Reading a nanobody interface, one substitution at a time

How does a small binding domain hold a surface where greasy and charged residues sit side by side? The target is the DUF7662 domain-containing protein from Chloroflexota, and the site is built largely from its strands. Ile24, Phe69, Val77 and Ile81 offer hydrophobic surface, while Thr22, Lys70, Arg75 and nearby Gln29 and Glu20 want polar or charged partners. A binder has to cover the first group without stranding the second.

The binder is a nanobody, a single antibody domain that reaches its target mainly through three loops, CDR1, CDR2 and CDR3. Residues are numbered sequentially along each chain, not by an antibody scheme. All structures and outcomes here are computed by a model; none is measured in a laboratory.

Target sequence: MLMAKYRPLAKFLEDSARTEGTVILSFAQIEDVTGTALPASARAYRSWWGNDSYHVQAVAWRAAGWRVFKVDMGRQVVTFIRAS

Starting nanobody, the first current lead: QVQLQESGGGLVQPGGSLRLSCSASGSTSSIVFMGWYRQALGKQRELVANIFDDGSIYYIDSVKGRFTISRDNAKNMVYLQMNSLKPEDTAVYFCNAGERSSGRIQGTISYWGQGTQVTVSS

Predicted starting complex, target first:
Amino acid sequence: MLMAKYRPLAKFLEDSARTEGTVILSFAQIEDVTGTALPASARAYRSWWGNDSYHVQAVAWRAAGWRVFKVDMGRQVVTFIRAS
Amino acid sequence: QVQLQESGGGLVQPGGSLRLSCSASGSTSSIVFMGWYRQALGKQRELVANIFDDGSIYYIDSVKGRFTISRDNAKNMVYLQMNSLKPEDTAVYFCNAGERSSGRIQGTISYWGQGTQVTVSS
Repeated sequence: MLMAKYRPLAKFLEDSARTEGTVILSFAQIEDVTGTALPASARAYRSWWGNDSYHVQAVAWRAAGWRVFKVDMGRQVVTFIRAS
Repeated sequence: QVQLQESGGGLVQPGGSLRLSCSASGSTSSIVFMGWYRQALGKQRELVANIFDDGSIYYIDSVKGRFTISRDNAKNMVYLQMNSLKPEDTAVYFCNAGERSSGRIQGTISYWGQGTQVTVSS
């Protein structure tokens, strides 16, 4: 269930890797990609966006070959950098 | 539309230095990062460095300490100072700029220069 929630984000990032090394998405754009709302913790805690293997959302983007480089909690914008 | 033009490439001996420049023209007010990629013969294009509008900077590990990215926001210029060049830095270097898409399911709109050749050879 939780992996399936973020699989569309992983797919979006996999597709982006053909031409891009940097992807910037707003929280709203991530919700559009996944088709569901981000949890309250994603909006409240910077640590939710960490690249820890313990986070199912991080497992998803890391498996796509990407890492979160930074998050702007005030503007609600996430920057992904291709890990390879 | 944004157009990018690189300059500063060339032939240099190992240990030498080059400074790449990239100018952005056109509708540049929405650009949120600029940076450099490189593509060696027979390899995929790889990110080298990005500089973002908030001043944050990313480098790949193989260039940290040797390359420095900087920008002049008033002129929409980005520079890559490349020191201690090695033969493995030989590649075509591309300037890149990105803007956030305002669309609901478009992340980043990217613009690319034509590339400038950097050759590090004795």

Q: The first mutant carries two substitutions in CDR3, Arg100 to Phe and Arg104 to Thr. What happens when both arginines go?

A: The mutant ranks better than the starting design and becomes the current lead. Arg100 packs against the target's Ile24; Phe100 packs against Ile24, Leu25 and Gln29. Arg104 lies against the target's Asp32, whereas Thr104 makes a hydrogen bond to Gln29 through its own backbone. An aromatic ring probably suits the hydrophobic patch better than a charged chain, but the two substitutions arrive together, so neither can claim the gain.

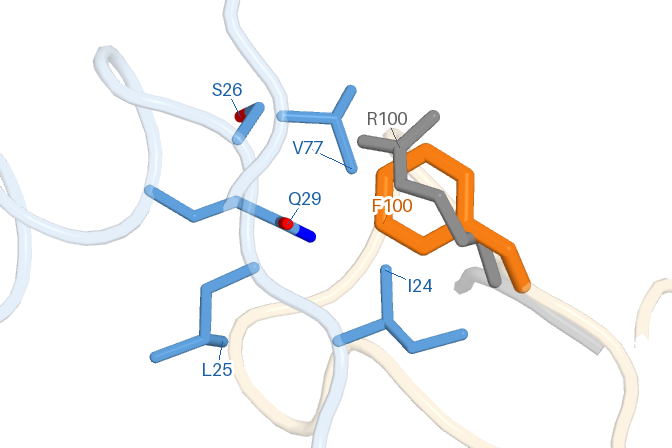
Close-up of Arg100 to Phe, with the old side chain in gray, the new one in orange and the target's Ile24, Leu25, Ser26, Gln29 and Val77 in blue. The close-ups each come from a single predicted structure, whose polar contacts are dashed; a bond that most other predictions lack is treated as absent in the text.

Q: The next mutant changes Phe52 to Gly in CDR2 and Ser110 to Asn near the end of CDR3. Can the interface do without the ring at 52?

A: This mutant is computed to be unfavorable, and the current lead stays. Phe52 packs on the target's Thr22, Phe69, Lys70 and Thr79, while Gly52 only grazes Phe69 and Lys70. Asn110 keeps the hydrogen bond to Glu20 that Ser110 makes. Elsewhere, the binder's Asp54 loses its salt bridge with Lys70 and Asn50 its hydrogen bond to Thr22. The missing aromatic surface is the likelier cause, though the pair is not separated here.

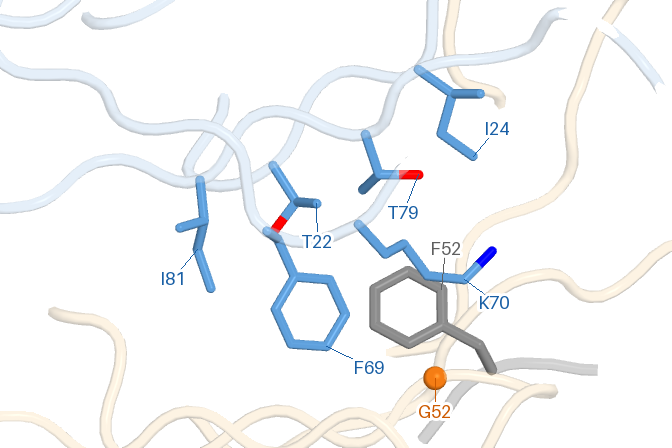
Close-up of Phe52 to Gly, with the target's Thr22, Ile24, Phe69, Lys70, Thr79 and Ile81.

Q: Ser56, in CDR2, becomes Asn. Both side chains are polar and Asn is the larger. Does the swap matter?

A: It does: the mutant ranks worse, and Ser56 is retained. In the current lead, Ser56 packs on the target's Phe69 and hydrogen-bonds to Lys70. Asn56 touches the same two residues, but the hydrogen bond is gone. Losing that polar link to a charged lysine may explain the result.

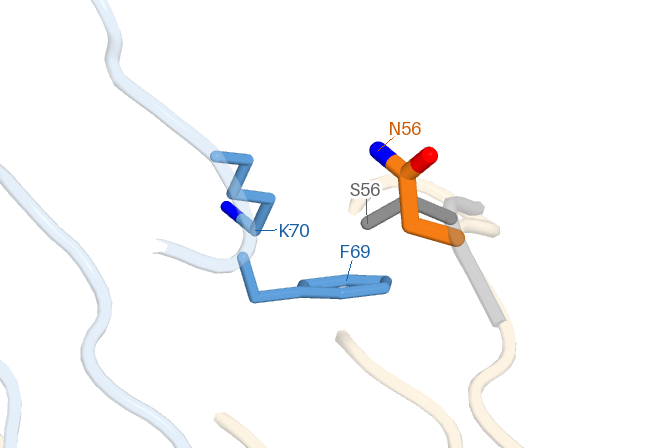
Close-up of Ser56 to Asn, with the target's Phe69 and Lys70.

Q: Next door in CDR2, Ile57 changes to Leu, a hydrophobic side chain of the same size but different branching. What follows?

A: The substitution is predicted to be neutral, so the current lead is unchanged. Both Ile57 and Leu57 come only marginally near the target's Phe69. A position with so little contact probably has little to gain or lose from a swap this conservative.

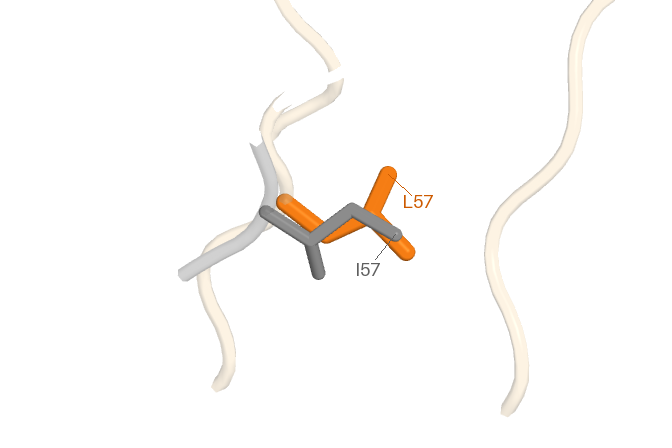
Close-up of Ile57 to Leu, where no target residue is close enough to be drawn.

Q: Another double mutant places large aromatics in two loops, Ser56 to Phe in CDR2 and Thr108 to Trp in CDR3. Does the interface accommodate them?

A: The mutant is predicted to be strongly deleterious, and neither substitution is kept. The originals both do polar work: Ser56 hydrogen-bonds to the target's Lys70, and the side chain of Thr108 hydrogen-bonds to the backbone of Ile24. For the mutant, the model settles on no placement it trusts, so new contacts cannot be read. Bulk without matching polar groups may be the trouble, but which substitution does more harm is unknown.

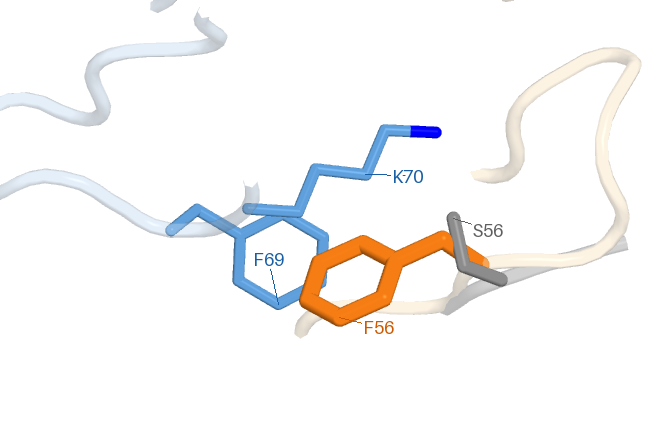
Close-up of Ser56 to Phe, laid onto the earlier design's pose, with the target's Phe69 and Lys70.

Q: Ser56 to Asn returns, now joined by Phe100 to Ile in CDR3. How does the pair fare?

A: Predicted binding is greatly reduced, and the current lead stands. Asn56 packs on the target's Lys70 without the hydrogen bond Ser56 makes. Ile100 holds on to Ile24 and reaches Val77, but gives up Leu25 and Gln29. The backbone hydrogen bond from Thr104 to Gln29 also disappears, while the binder's Asp53 gains a salt bridge with Arg75. Asn56 alone is predicted to be less damaging than this pair, which suggests that Ile100 adds to the cost, perhaps because it lacks an aromatic ring.

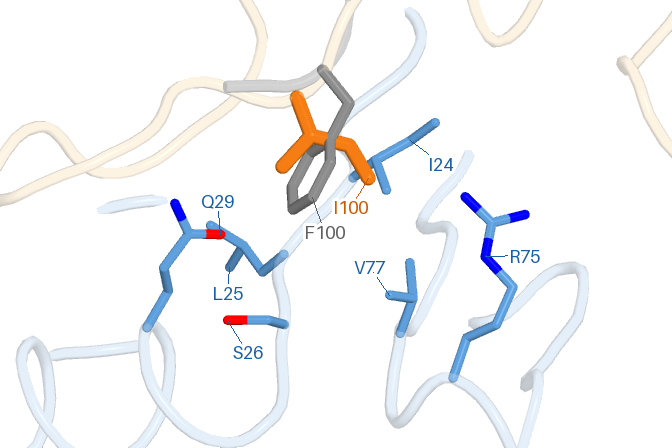
Close-up of Phe100 to Ile, with the target's Ile24, Leu25, Ser26, Gln29, Arg75 and Val77.

Q: Gly107, in CDR3, becomes Ile. What does a branched side chain do where there was none?

A: The mutant ranks far worse and is set aside. Gly107 lies only lightly against the target's Ile24, Leu25 and Gln29, and Ile107 keeps just a light touch on Gln29. Ser101, elsewhere in the loop, loses its backbone hydrogen bond to Gln29. The added bulk may disturb how CDR3 sits, though these contacts alone do not fully explain so large a drop.

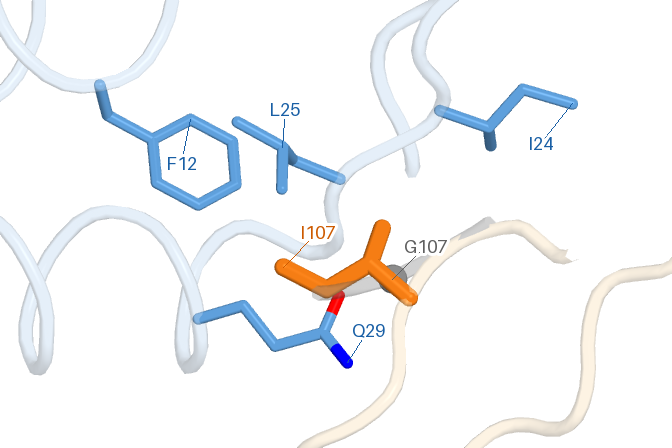
Close-up of Gly107 to Ile, with the target's Phe12, Ile24, Leu25 and Gln29.

Q: Phe100 in CDR3 changes to Asn, trading a ring for a small polar amide. Is that a fair trade?

A: The model says no: this is expected to be a much weaker binder, and Phe100 remains. Phe100 packs on the target's Ile24, Leu25 and Gln29, while Asn100 has only faint contact with Ile24 and Gln29. A short polar side chain likely covers the hydrophobic surface poorly.

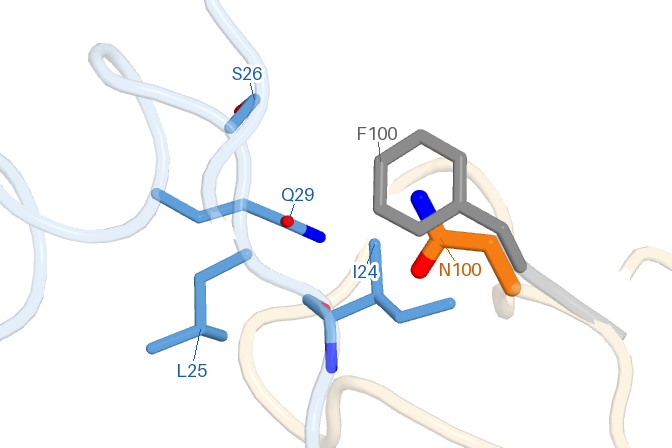
Close-up of Phe100 to Asn, with the target's Ile24, Leu25, Ser26 and Gln29.

Q: What if Phe100 becomes Gly instead, leaving no side chain at all?

A: The substitution is computed to be unfavorable, and the current lead holds. Gly100 has no lasting contact with the target, and the backbone hydrogen bond from Ser101 to Gln29 is lost too. Missing hydrophobic surface is again the plausible reason. Why Gly fares less badly than Asn is not clear from the contacts.

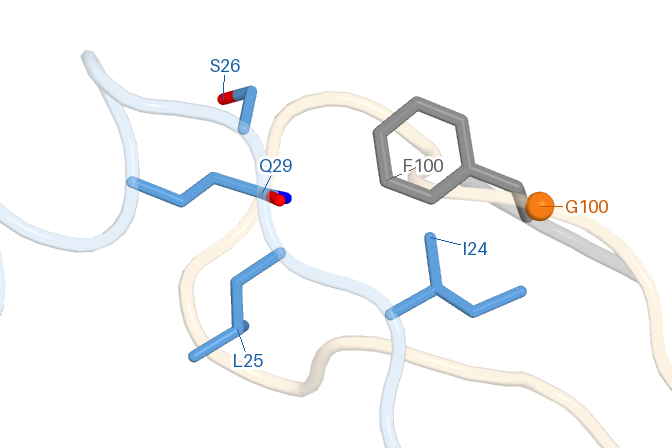
Close-up of Phe100 to Gly, with the target's Ile24, Leu25, Ser26 and Gln29.

Q: Ile105, further along CDR3, is shortened to Val. Does the trimmed side chain matter?

A: Predicted binding is essentially unchanged, so Ile105 stays. It packs on the target's Val33, whereas Val105 lies loosely near Phe12. Both side chains are hydrophobic and similar in size, and this contact appears to contribute little.

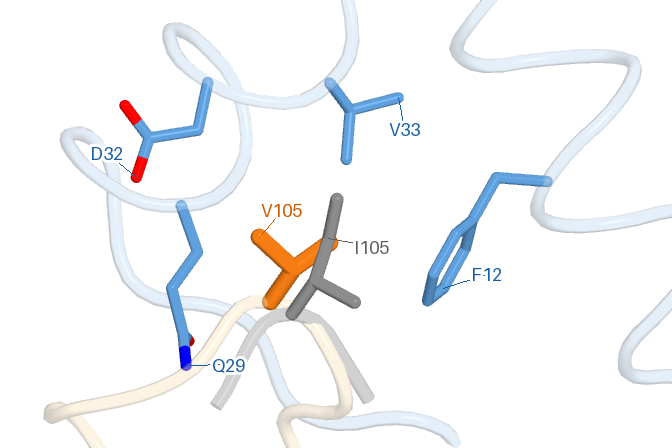
Close-up of Ile105 to Val, with the target's Phe12, Gln29, Asp32 and Val33.

Q: In CDR1, Phe33 becomes Leu. Is aromaticity needed here?

A: Apparently not: the mutant ranks about level with the current lead, which is kept. Phe33 and Leu33 both pack on the target's Thr22 and Ile24. Small shifts appear elsewhere, with the binder's Leu47 meeting Gly21 and Phe100 meeting Val77. A hydrophobic side chain of moderate size seems to be enough.

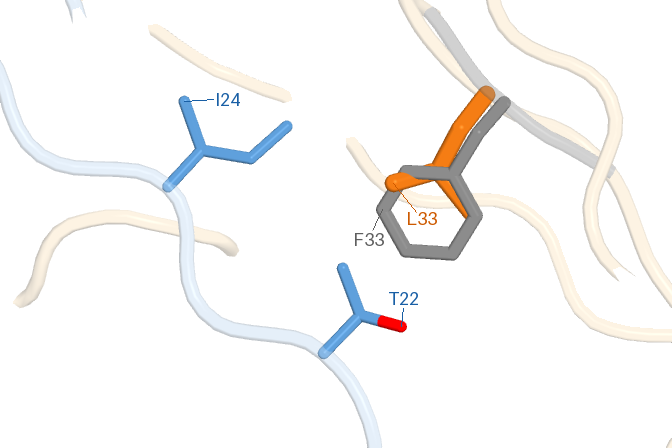
Close-up of Phe33 to Leu, with the target's Thr22 and Ile24.

Q: Tyr58, in CDR2, becomes Trp, a larger aromatic. Does extra ring surface change anything?

A: It is predicted to be beneficial, and Trp58 joins the current lead. Tyr58 and Trp58 both pack on the target's Phe69 and Ile81, so the partners are the same. Around them, Phe52 now also packs on Ile81 and Phe100 on Val77, while Leu47 moves from Ile81 to Gly21 and Phe100 leaves Gln29. The broader ring may simply cover more of the hydrophobic surface.

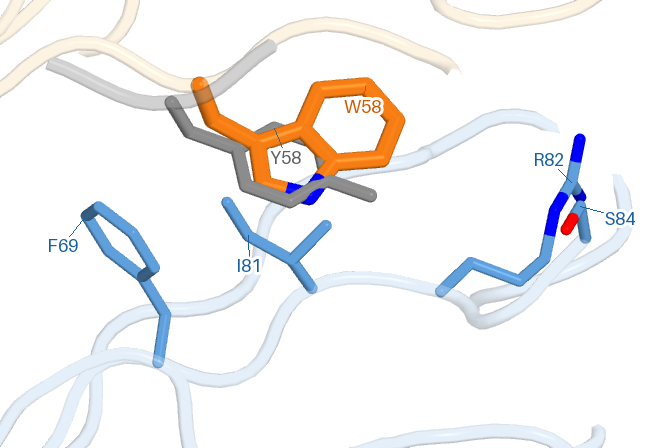
Close-up of Tyr58 to Trp, with the target's Phe69, Ile81, Arg82 and Ser84.

Q: Thr104 in CDR3 changes to Val, which has a similar shape but no hydroxyl. Is the hydroxyl missed?

A: The substitution is predicted to be neutral, and Thr104 is retained. The hydrogen bond to the target's Gln29 comes from the backbone at 104, and it persists with Val. That fits a position where the side chain matters little, at least between these two residues.

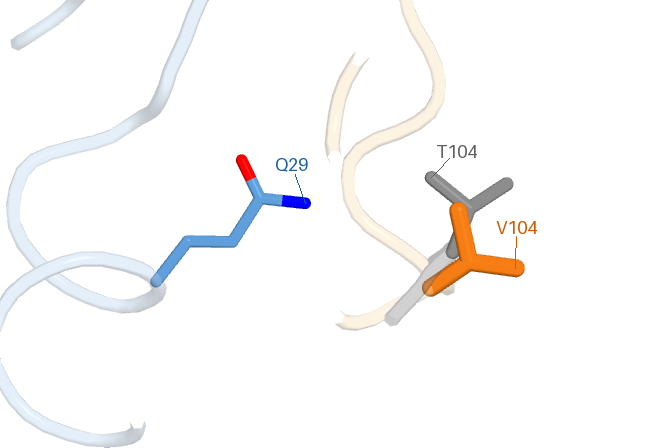
Close-up of Thr104 to Val, with the target's Gln29.

Q: Phe52 in CDR2 becomes Ile, which is still hydrophobic but no longer aromatic. Is greasiness enough?

A: This mutant ranks far worse than the current lead and is not carried forward. Phe52 packs on the target's Thr22, Phe69, Lys70, Thr79 and Ile81. With Ile52 the model finds no placement it trusts, so the replacement contacts stay unknown. The smaller, ringless side chain probably cannot span the same surface.

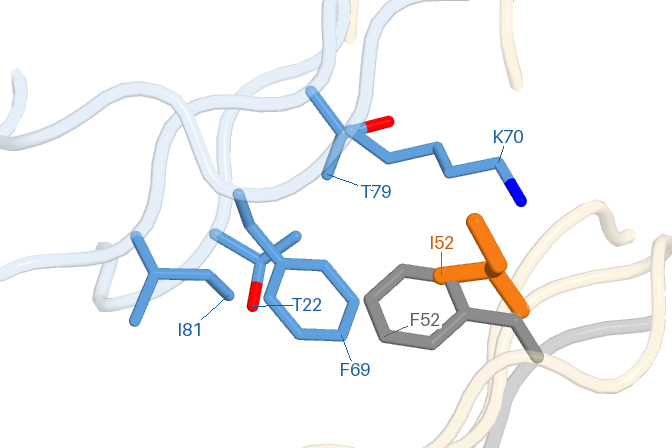
Close-up of Phe52 to Ile, with the target's Thr22, Phe69, Lys70, Thr79 and Ile81.

Q: Thr108 in CDR3 changes to Val, once more a hydroxyl exchanged for a methyl. Does it go as it does at 104?

A: No, here the mutant is expected to be a weaker binder, and Thr108 stays. Its side chain hydrogen-bonds to the backbone of the target's Ile24; Val108 packs on Ile24 but cannot make that bond. Leu47 gains contact with Ile81 and Ile105 with Phe12, while Phe52 lets go of Ile81. The lost hydrogen bond is the most direct explanation.

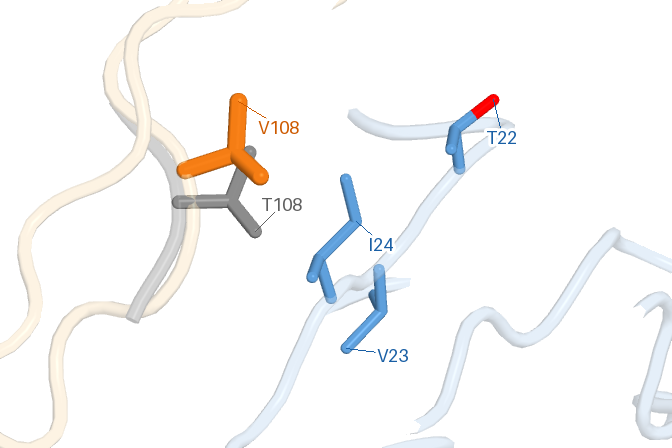
Close-up of Thr108 to Val, with the target's Thr22, Val23 and Ile24.

Q: Ser102 in CDR3 becomes Arg, a long, positively charged side chain, near a target surface that includes Arg75. What is the result?

A: The mutant ranks better, and Arg102 enters the current lead. The backbone hydrogen bond from 102 to the target's Gln29 remains, and the new side chain adds one to the backbone of Arg75. Two positive charges now lie close together, which should be a cost, but the added hydrogen bond may outweigh it. Phe100 also gains contact with Ser26.

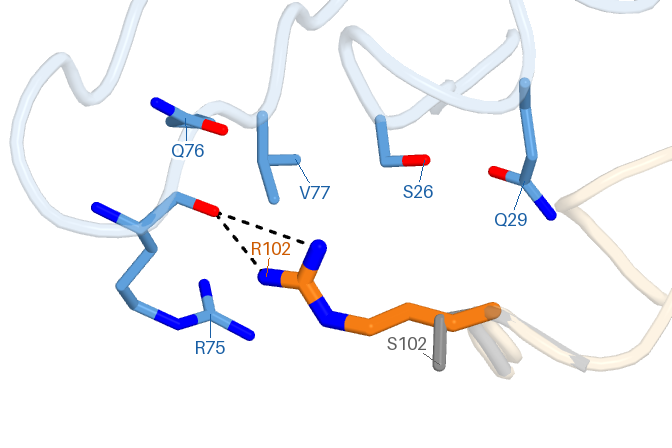
Close-up of Ser102 to Arg, with the target's Ser26, Gln29, Arg75, Gln76 and Val77.

Q: Which design comes out best overall?

A: It is this last lead, which carries Phe100, Thr104, Trp58 and Arg102, and it is predicted to be far better than the starting nanobody. Whether it truly binds is unknown.

Final design: QVQLQESGGGLVQPGGSLRLSCSASGSTSSIVFMGWYRQALGKQRELVANIFDDGSIWYIDSVKGRFTISRDNAKNMVYLQMNSLKPEDTAVYFCNAGEFSRGTIQGTISYWGQGTQVTVSS

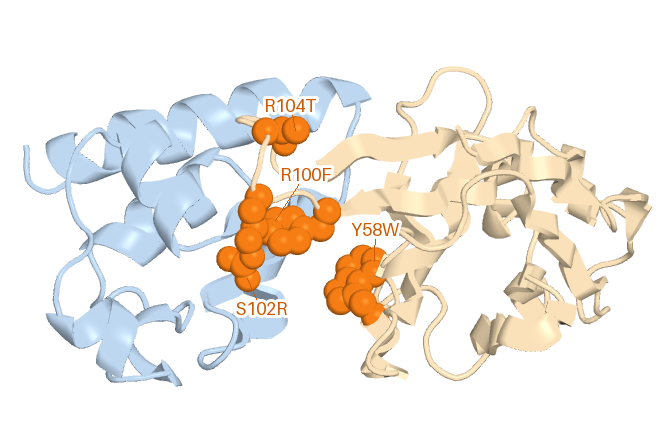
The whole final complex, with the target in pale blue, the binder in pale orange and the side chains that differ from the start as orange spheres.

Q: What, then, does this target want from a binder?

A: The predictions favor aromatic rings over the hydrophobic strand surface. At 52, Phe is preferred: Ile is much worse, and Gly is worse in a mutant that also changes 110. At 58, Trp is favored over Tyr. At 100, Phe is favored over Gly and Asn; Ile also looks poor, though it is tried only alongside Asn56. Position 33 is more forgiving, accepting Phe or Leu.

Around those rings, the predictions favor small polar side chains that make specific hydrogen bonds. Ser56 serves the target's Lys70, and Asn in its place is worse. Thr108 serves the backbone of Ile24, and Val in its place is worse. Arg102 is favored over Ser, apparently for its reach to the backbone of Arg75. Asp54, in a salt bridge with Lys70, looks well matched too, but is never varied.

CDR3 also meets Gln29 through its own backbone, so its shape likely matters. Gly107 is best left alone, since Ile there is much worse. Positions 57, 104 and 105 tolerate the conservative swaps tried, and offer little to gain from them. What the predictions advise against is shrinking the rings at 52 and 100, or giving up the hydrogen bonds at 56 and 108 for bulk or grease.